An antibody Fv against a bacterial archease domain-containing protein

The target is a bacterial archease domain-containing protein: MTHDTYKYRFDESVPAQELEDTFMLAMLAVESLHGRSRVRMESRFNLDKARRTCVIDASTDVGSDLARIFTGFATKEYGERSVLIERSQPSGCACASKHRVAPAAEAGVAV

The starting Fv, numbered sequentially along each chain, is: VH: EVQLEQSGAELMKPGASVKISCKATGYNVNFPYMEWIKQRPGHSLEWIGEINLFSLEAYYNEKVKGKVTFTADASSNTAYMQLSSLTSEDSAVYYCARLSIKDNYWGQGTTLTVSS VL: DIELTQSPATLSVTPGDSVSLSCRASQSVDNDLHWYQQKSHESPRLLIKYASELMSGIPSRFSGSGSGTDFTLSINSVETEDFGVYFCQQIDDDYVTFGGGTKLDIK

Structure prediction before any mutation:
Amino acid sequence: MTHDTYKYRFDESVPAQELEDTFMLAMLAVESLHGRSRVRMESRFNLDKARRTCVIDASTDVGSDLARIFTGFATKEYGERSVLIERSQPSGCACASKHRVAPAAEAGVAV
Amino acid sequence: EVQLEQSGAELMKPGASVKISCKATGYNVNFPYMEWIKQRPGHSLEWIGEINLFSLEAYYNEKVKGKVTFTADASSNTAYMQLSSLTSEDSAVYYCARLSIKDNYWGQGTTLTVSS
Amino acid sequence: DIELTQSPATLSVTPGDSVSLSCRASQSVDNDLHWYQQKSHESPRLLIKYASELMSGIPSRFSGSGSGTDFTLSINSVETEDFGVYFCQQIDDDYVTFGGGTKLDIK
């Protein structure tokens, strides 16, 4: 089974409640981009604030944006040296491509 | 493996209030939302609403506004639904659930019987 | 609110028959239509996501099709464990909606 995941380990100096608050803000940002329905249906994550670990399933647009936003928030808030981030991506496979029309949760952000 | 464990069956009088619990156990579980669903005997599933387990904001089906209150306790991974001013129309099985294509889990249901 | 209308309400079949269950949405839901099975005295189980994608562990005799407003759940060669009630479900930001259900009974 192949997954696209982000794994985080935070230094123990990062307060557990601040870590949870930062994650909540990232979730709210993702919800603003995709809508509550998409977050409900497609988000998957495991935040263990006591162990200072987080795993985010990035195999959906919701999950990918959550990981990107949370990474940005966390590194700005605690510094890049306070967190180790490991991304696992699915291995390539000679399979037929598949197409799916994205629901109304498609939202662009102008940079 | 995640399990949603609900409190036991309730037998209540009209006019009373009841609080049903739903505890998430198993692998370190983070739900963005916990859903609540009602099913009267021989009827379809009826969505009551949801609570965001991080912000504790609740969203209710308009048809149950004023009847139902959702709360949660993050320290115990437990969500609660309180029903007030009970009538015989509240007699049903109530489910808590995670309604996701990634994690679709349902509690075992809590049967509420309201009779005079 | 989006309404989901399922038909027929009850379908009586003999094991080995092939059947189709209908779900009609009151307005387009694209492919955000999902199918559940509920056996007697059990919690619902998600069978099919996004109209046509089988969940892991669901037998290949189940299939789903449709988009927009008209959706079909098909069971090729019904088995005895397939009897129960089938619900379609739609989710949007404001509501989660279930259809009225189709009861699949032994003839």
């Amino acid at each position: 089974m192949t997954h696209d995941t982000y794994k985080y380990r935070f230094d123990e100096s990062v307060p557990a409640q601040e870590l949870e608050d930062t994650f909540m803000l990232a979730m709210l940002a993702v919800e603003s981009l995709h809508g509550r329905s998409r977050v409900r249906m497609e988000s998957r994550f495991n935040l263990d604030k006591a162990r200072r670990t987080c795993v985010i399933d990035a195999s959906t647009d919701v999950g990918s944006d959550l990981a990107r936003i949370f990474t940005g928030f966390a590194t700005k808030e605690y510094g890049e040296r306070s967190v180790l981030i490991e991304r696992s991506q699915p291995s390539g496979c000679a399979c037929a491509s598949k197409h799916r029309v994205a629901p109304a949760a498609e939202a662009g952000v102008a940079v | 493996e995640v399990q949603l464990e609900q409190s036991g069956a309730e037998l209540m009088k009209p006019g009373a209030s009841v609080k049903i619990s739903c505890k998430a156990t198993g692998y370190n579980v983070n739900f963005p939302y916990m859903e609540w669903i009602k099913q009267r005997p021989g009827h379809s599933l009826e969505w009551i609403g949801e609570i965001n387990l991080f912000s504790l904001e609740a969203y209710y089906n308009e048809k149950v506004k004023g009847k139902v209150t959702f709360t949660a306790d993050a320290s115990s991974n437990t969500a609660y639904m309180q029903l007030s001013s009970l009538t015989s129309e509240d007699s049903a099985v109530y489910y808590c659930a995670r309604l996701s294509i990634k994690d679709n889990y349902w509690g075992q249901g809590t049967t509420l019987t309201v009779s005079s | 609110d989006i309404e989901l209308t399922q038909s027929p309400a009850t379908l009586s079949v003999t094991p080995g028959d092939s059947v189709s269950l209908s779900c009609r949405a009151s307005q387009s839901v694209d492919n955000d239509l999902h199918w559940y099975q509920q056996k007697s005295h059990e919690s619902p189980r998600l069978l099919i996501k996004y109209a046509s994608e089988l969940m892991s562990g669901i037998p290949s005799r189940f299939s789903g099709s449709g988009s927009g407003t008209d959706f079909t759940l098909s069971i090729n060669s019904v088995e005895t464990e397939d009897f129960g009630v089938y619900f379609c479900q739609q989710i949007d930001d404001d509501y989660v909606t279930f259809g009225g259900g189709t009861k699949l009974d032994i003839k």

All structures and effects on binding here are computational predictions, not measurements.

The first design is heavy Phe54Leu + Lys102Glu. Phe54, in CDR-H2, rests on target Phe23, Met24 and Phe45, while Lys102, in CDR-H3, lies against target Glu42 and Arg44, forms a salt bridge with Asp57 and hydrogen-bonds to Ser59. The result is a poorer predicted binder than the start, which remains the running best. Leu54 no longer reaches Met24, and Glu102 gives up the lysine's contacts; either loss could be responsible.

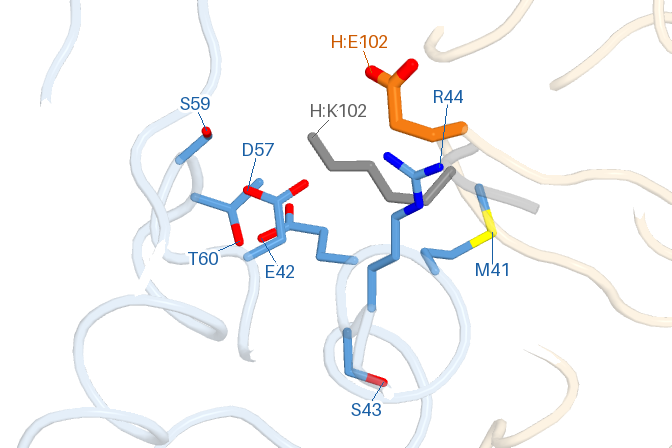
Heavy Lys102Glu near target Glu42, Arg44, Asp57 and Ser59, with the old side chain gray, the new one orange and target residues blue. Here and below, any dashes link polar atoms that lie close in one sampled model; the description keeps to bonds found in a majority of the models.

Heavy Ser100Asn + Ile101Thr alters two CDR-H3 residues that hydrogen-bond to the backbone of target Met41, with Ile101 also touching target Glu42. The pair is predicted to boost binding and becomes the running best. Asn100 bonds to the backbone of target Arg40, Met41 and Ser43, and Thr101 adds a bond to that of Met41. Small polar side chains seem to suit this exposed main chain.

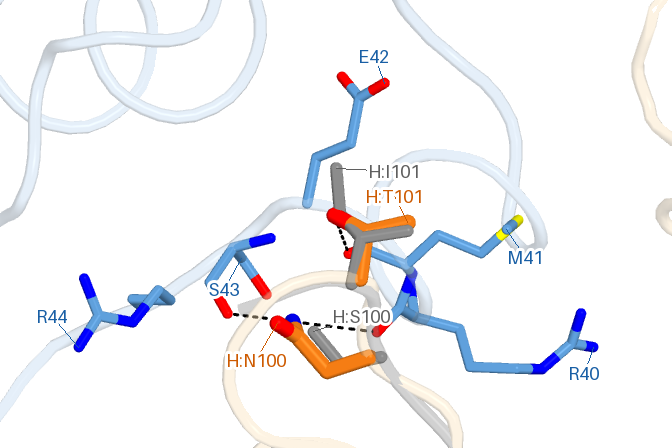
Heavy Ser100Asn + Ile101Thr beside target Arg40 through Arg44.

In heavy Tyr59Pro + light Asp93Ser, both original residues lie against target Arg36, and Asp93, in CDR-L3, also touches target Gly35 and bonds to the backbone of Arg36 and Ser37. The predicted effect is strongly negative. Both replacements merely graze the target, loosening the hold on Arg36, and proline may also distort the heavy chain.

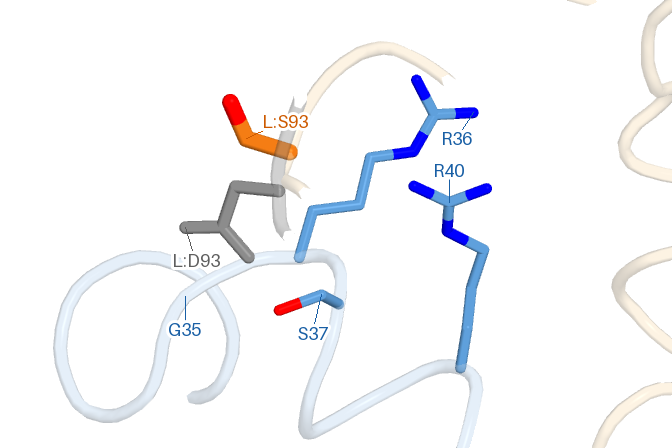
Light Asp93Ser with target Gly35, Arg36, Ser37 and Arg40.

Heavy Tyr33Trp + light Tyr50Leu replaces two tyrosines. Heavy Tyr33 hydrogen-bonds to target Glu31 and leans on Arg36 and Arg40; light Tyr50 bonds to target Arg38 and Glu42 and touches Met41. This design is far less likely to bind, by the model. It cannot be placed reliably on the target, so contacts offer no explanation.

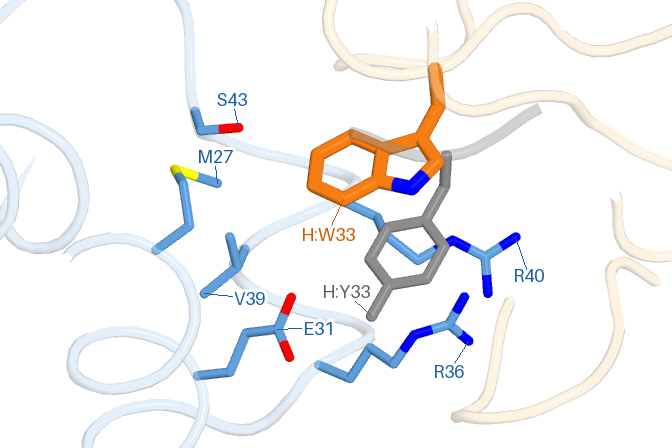
Heavy Tyr33Trp with target Glu31, Arg36 and Arg40.

Heavy Tyr33Arg + Tyr59Phe + Leu99Val revisits the tyrosines flanking target Arg36 and shortens a leucine that brushes target Arg40 and Met41. The combination is predicted to be very harmful. Phe59 still meets Arg36, but Arg33 keeps only Arg40, and neighbouring CDR-H1 contacts fall away. A positive charge beside the target's arginines is a plausible cause.

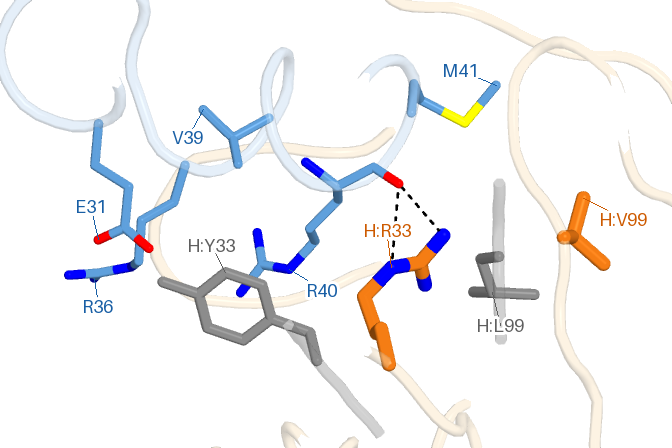
Heavy Tyr33Arg + Leu99Val near target Glu31, Arg36, Arg40 and Met41.

Next comes heavy Asn28Pro + Thr101Val + Lys102Glu. Asn28 touches target Asn46, Thr101 bonds to target Met41, and Lys102 pairs with target Asp57 while sitting close to the like charge of Arg44. Together they are predicted to diminish binding. Pro28 and Val101 make main-chain bonds to Asn46 and Met41 respectively, and Glu102 touches Arg44. The threonine's extra bond and the lysine's salt bridge are gone, but the cost cannot be assigned to one substitution.

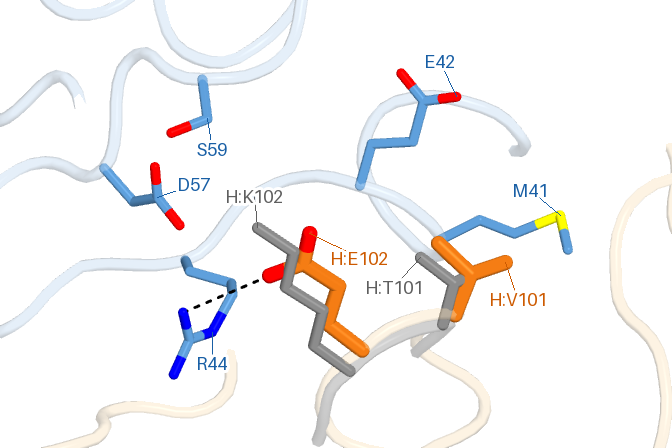
Heavy Lys102Glu + Thr101Val with target Met41, Arg44, Asp57 and Ser59.

Heavy Phe54Arg + Arg98Ser + Asn100His changes the ring lying on target Phe23, Met24 and Phe45, and two residues bonded to the backbone of target Ser43. It is a much poorer predicted binder. Arg54 abandons the hydrophobic patch for target Glu20 and Leu47, Ser98 loses touch, and His100 bonds to the backbone of target Met41 through Ser43. The new polar contacts apparently do not repay what is lost.

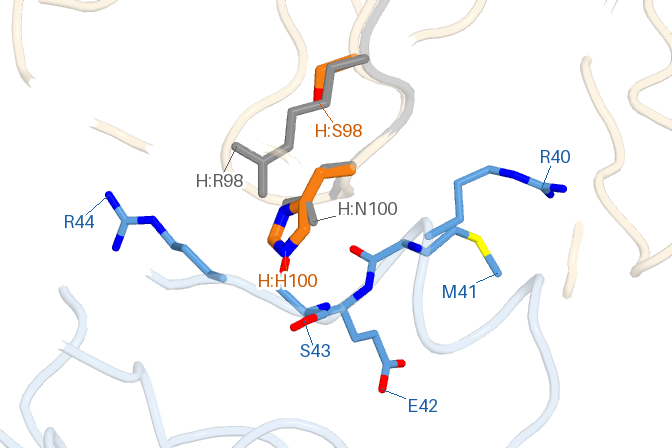
Heavy Asn100His + Arg98Ser beside target Arg40 through Arg44.

Heavy Asn100Thr + light Asp92Tyr replaces the asparagine bonded to target Arg40, Met41 and Ser43, and an aspartate that skims target Ser37 and Arg40. The predicted effect is negative. Tyr92 makes little contact, and Thr100 forms none of the asparagine's bonds, perhaps because its short, branched side chain is poorly placed for them.

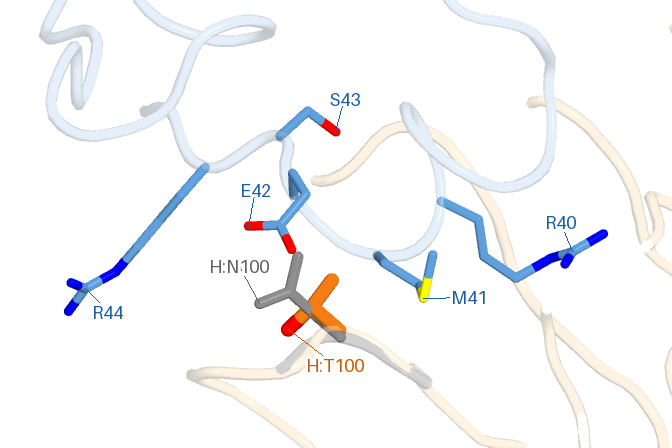
Heavy Asn100Thr with target Arg40, Met41 and Ser43.

In heavy Pro32Leu + Lys102Glu + light Ile91Ser, Pro32 starts against target Met27, Val39 and Phe45, Lys102 between target Arg44 and Asp57, and Ile91 against target Met41. This design is a better predicted binder and takes over as the running best. Leu32 keeps Met27 and Phe45, Glu102 touches Arg44 without the charge repulsion, and Ser91 adds hydrogen bonds to target Ser37 and Arg40. Since Lys102Glu also appears in poorer designs, the gain may owe more to its partners.

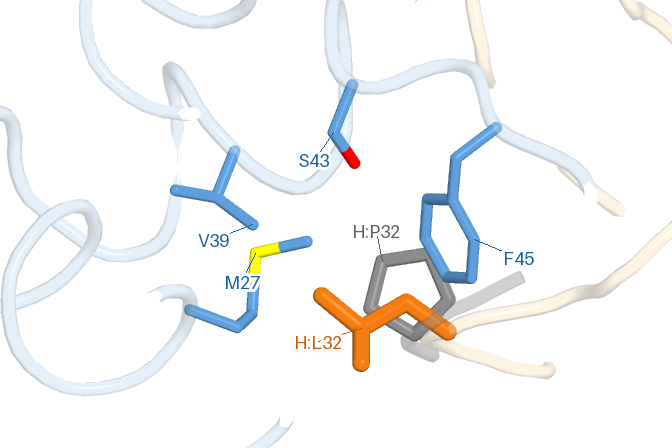
Heavy Pro32Leu with target Met27, Val39 and Phe45.

Heavy Tyr33His + Asn100Arg exchanges the tyrosine spanning target Glu31, Arg36 and Arg40, and the asparagine bonded to target Met41 and Ser43. Binding is predicted to diminish sharply. His33 makes only glancing contact. Arg100 reaches target Asp57 for a salt bridge but comes close to Arg44, so repulsion may compound the loss at heavy position 33.

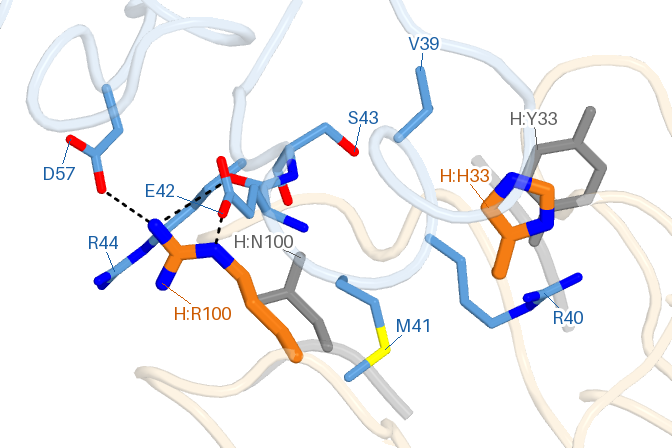
Heavy Asn100Arg + Tyr33His near target Arg40, Arg44 and Asp57.

Heavy Val29Tyr + Thr101Val involves a CDR-H1 valine that hardly reaches target Asn46 and the threonine bonded to target Met41. The pair is predicted to be helpful and is carried forward as the running best. Tyr29 lies across target Arg44, Phe45 and Asp57, while Val101 preserves the main-chain bond to Met41. The ring's new contact surface is the likelier source of the gain, though it is not tested alone.

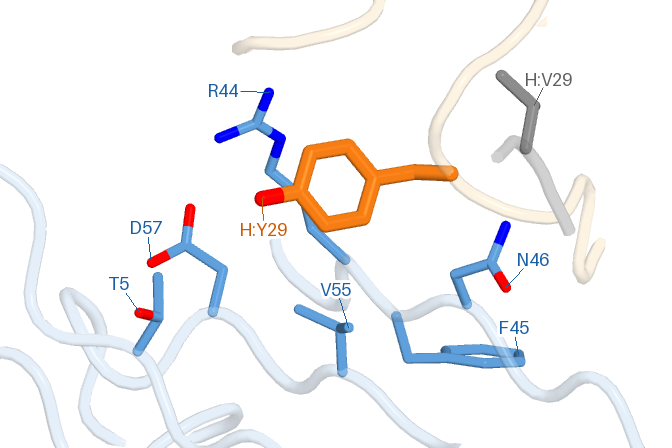
Heavy Val29Tyr with target Arg44, Phe45, Asn46 and Asp57.

In heavy Glu50Trp + Glu102Gln, the first glutamate forms salt bridges with target Arg36 and Arg40, and the second touches target Arg44. By the model, this design is much less likely to bind. Gln102 meets target Glu42, Arg44 and Thr60. Trp50 lies against Arg36 and Arg40 but cannot balance their charge, which is probably the main cost.

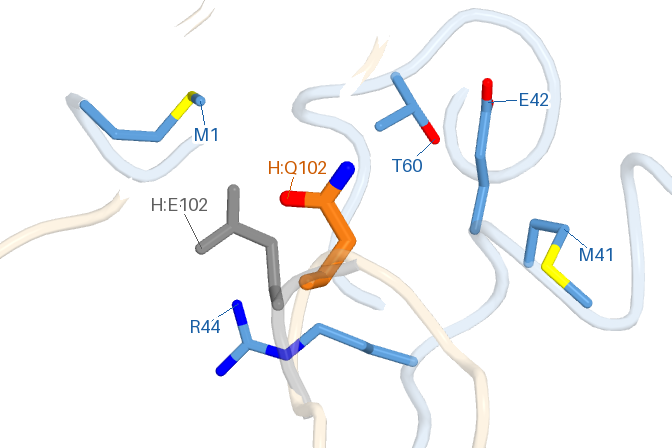
Heavy Glu102Gln with target Glu42, Arg44 and Thr60.

Heavy Tyr33Phe + Glu102Gly removes the hydroxyl bonded to target Glu31 and the side chain touching target Arg44. The predicted effect is neutral, and the running best stands. Phe33 still rests on target Arg36 and Arg40, while Gly102 makes scant contact. The ring appears to matter more than its hydroxyl, and the glutamate seems dispensable.

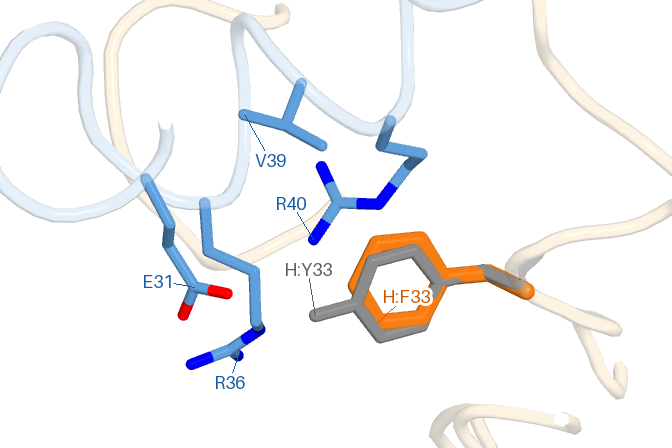
Heavy Tyr33Phe with target Glu31, Arg36 and Arg40.

Heavy Tyr33Phe + light Asp93Met removes the same hydroxyl, along with an aspartate that now bonds to target Ser37 only through its main chain. The pair is predicted to be harmless, though not adopted. Phe33 again meets the arginines, and Met93 keeps the main-chain bond, which needs no particular side chain. The earlier loss with light Asp93Ser may therefore reflect its proline partner or the different contacts at that stage.

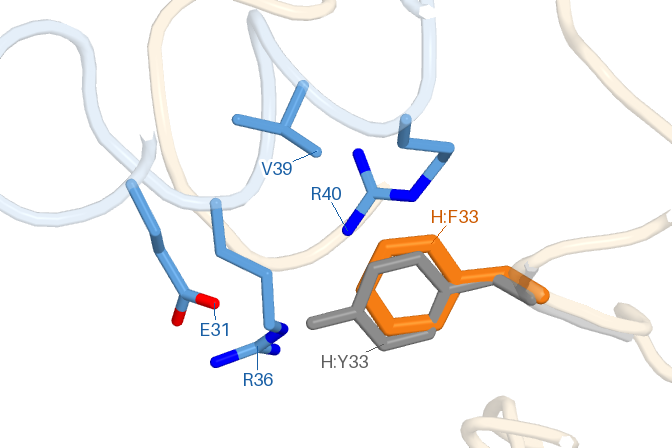
Heavy Tyr33Phe among target Glu31, Arg36, Val39 and Arg40.

Heavy Tyr59Phe + light Ser91Asp alters the ring on target Arg36 and the serine that meets target Ser37 and Met41. The design is about as likely to bind, by the model, and is set aside. Phe59 retains Arg36. Asp91 gains a salt bridge with target Arg40, perhaps offset by lost bonds to Ser37.

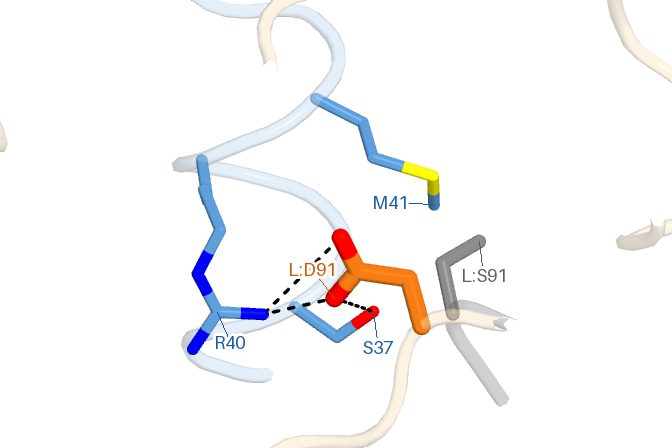
Light Ser91Asp with target Ser37, Arg40 and Met41.

With heavy Arg98Pro + Asn100Tyr, the arginine by now only brushes target Ser43, whereas the asparagine bonds to the backbone of Met41 and Ser43. The predicted effect is strongly negative. Tyr100 covers target Met41 through Arg44 without those bonds, and Pro98, which scarcely contacts the target, may also reshape CDR-H3.

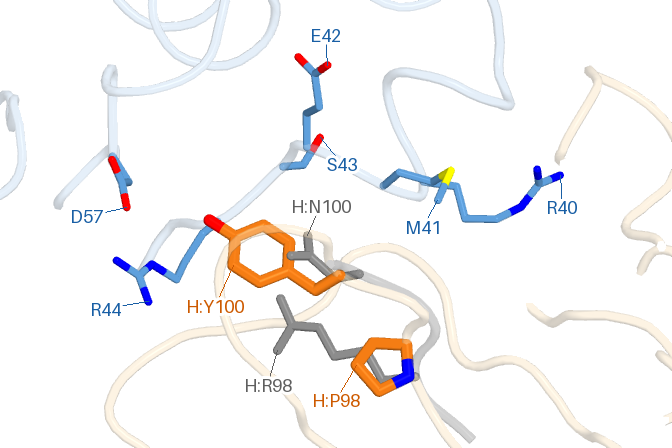
Heavy Asn100Tyr + Arg98Pro near target Arg40 through Arg44.

Heavy Asn100Phe + light Ser56Gly + Gln89Ser replaces the same asparagine, a serine with no lasting target contact and a glutamine that grazes target Met41. It is a far poorer predicted binder. Phe100 covers target Met41 through Arg44 without hydrogen bonds, and neither new light residue engages the target. Burying polar backbone under a ring is the likeliest penalty.

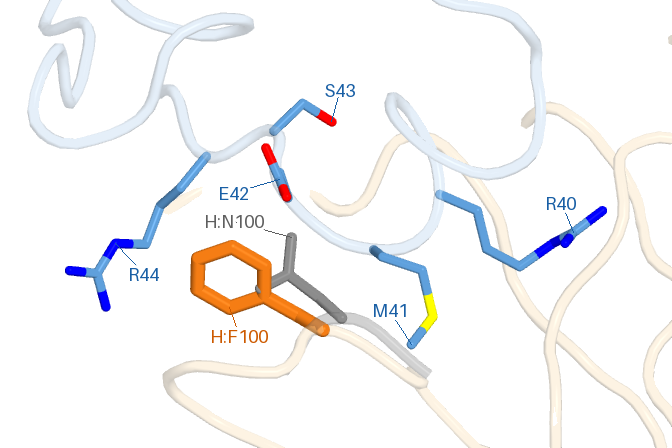
Heavy Asn100Phe beside target Arg40 through Arg44.

Light Tyr50Trp + Ser56Met changes the CDR-L2 tyrosine bonded to target Arg38 and Glu42, and the serine that stays clear of the target. Predicted binding is essentially unchanged, so the running best is kept. Met56 also stays clear, and Trp50 lies against Glu42 without the tyrosine's bonds. Those bonds may be dispensable, or offset by new ones from CDR-L3.

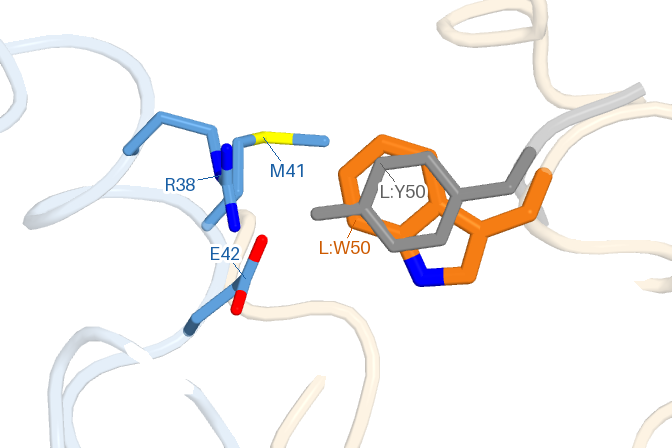
Light Tyr50Trp with target Arg38, Met41 and Glu42.

The best design overall carries heavy Val29Tyr + Pro32Leu + Ser100Asn + Ile101Val + Lys102Glu + light Ile91Ser. It is a far better predicted binder than the start, with a confidently modelled interface, and its sequence is: VH: EVQLEQSGAELMKPGASVKISCKATGYNYNFLYMEWIKQRPGHSLEWIGEINLFSLEAYYNEKVKGKVTFTADASSNTAYMQLSSLTSEDSAVYYCARLNVEDNYWGQGTTLTVSS VL: DIELTQSPATLSVTPGDSVSLSCRASQSVDNDLHWYQQKSHESPRLLIKYASELMSGIPSRFSGSGSGTDFTLSINSVETEDFGVYFCQQSDDDYVTFGGGTKLDIK

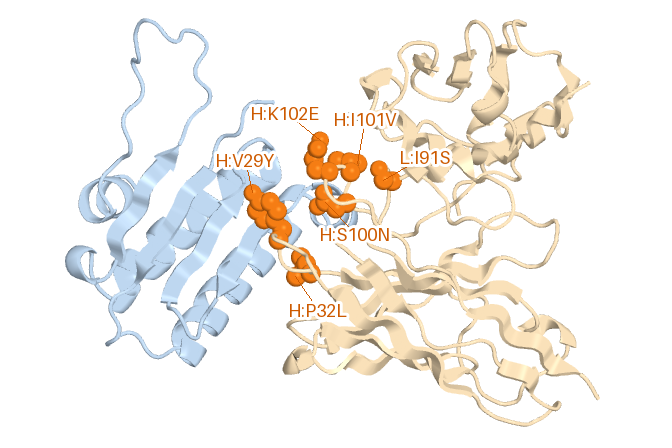
The final complex, with the target pale blue, the binder pale orange and side chains that differ from the start as orange spheres.

The predictions favor a binder that meets target Arg36 and Arg40 with acids and aromatic rings. Heavy Glu35 and Glu50 and light Asp94 supply the charge, while heavy positions 33 and 59 accept tyrosine or phenylalanine. Light Asp32 and heavy Asp103 likewise pair with target Arg38 and Arg44. Along target Met41 to Ser43, the preference is for backbone hydrogen bonds, from asparagine at heavy 100 and the main chain of heavy 101, with a small polar residue at light 91 nearby. Around target Phe45, the favored design offers hydrophobic surface from heavy Tyr29, Leu32 and Phe54. Heavy 102 and light 93 appear more permissive.

Because the substitutions come in groups, these preferences are inferences. The predictions argue against bulky residues or threonine at heavy 100, arginine, histidine or tryptophan at heavy 33, replacing heavy Glu50 or Phe54, and introducing proline at heavy 28, 59 or 98.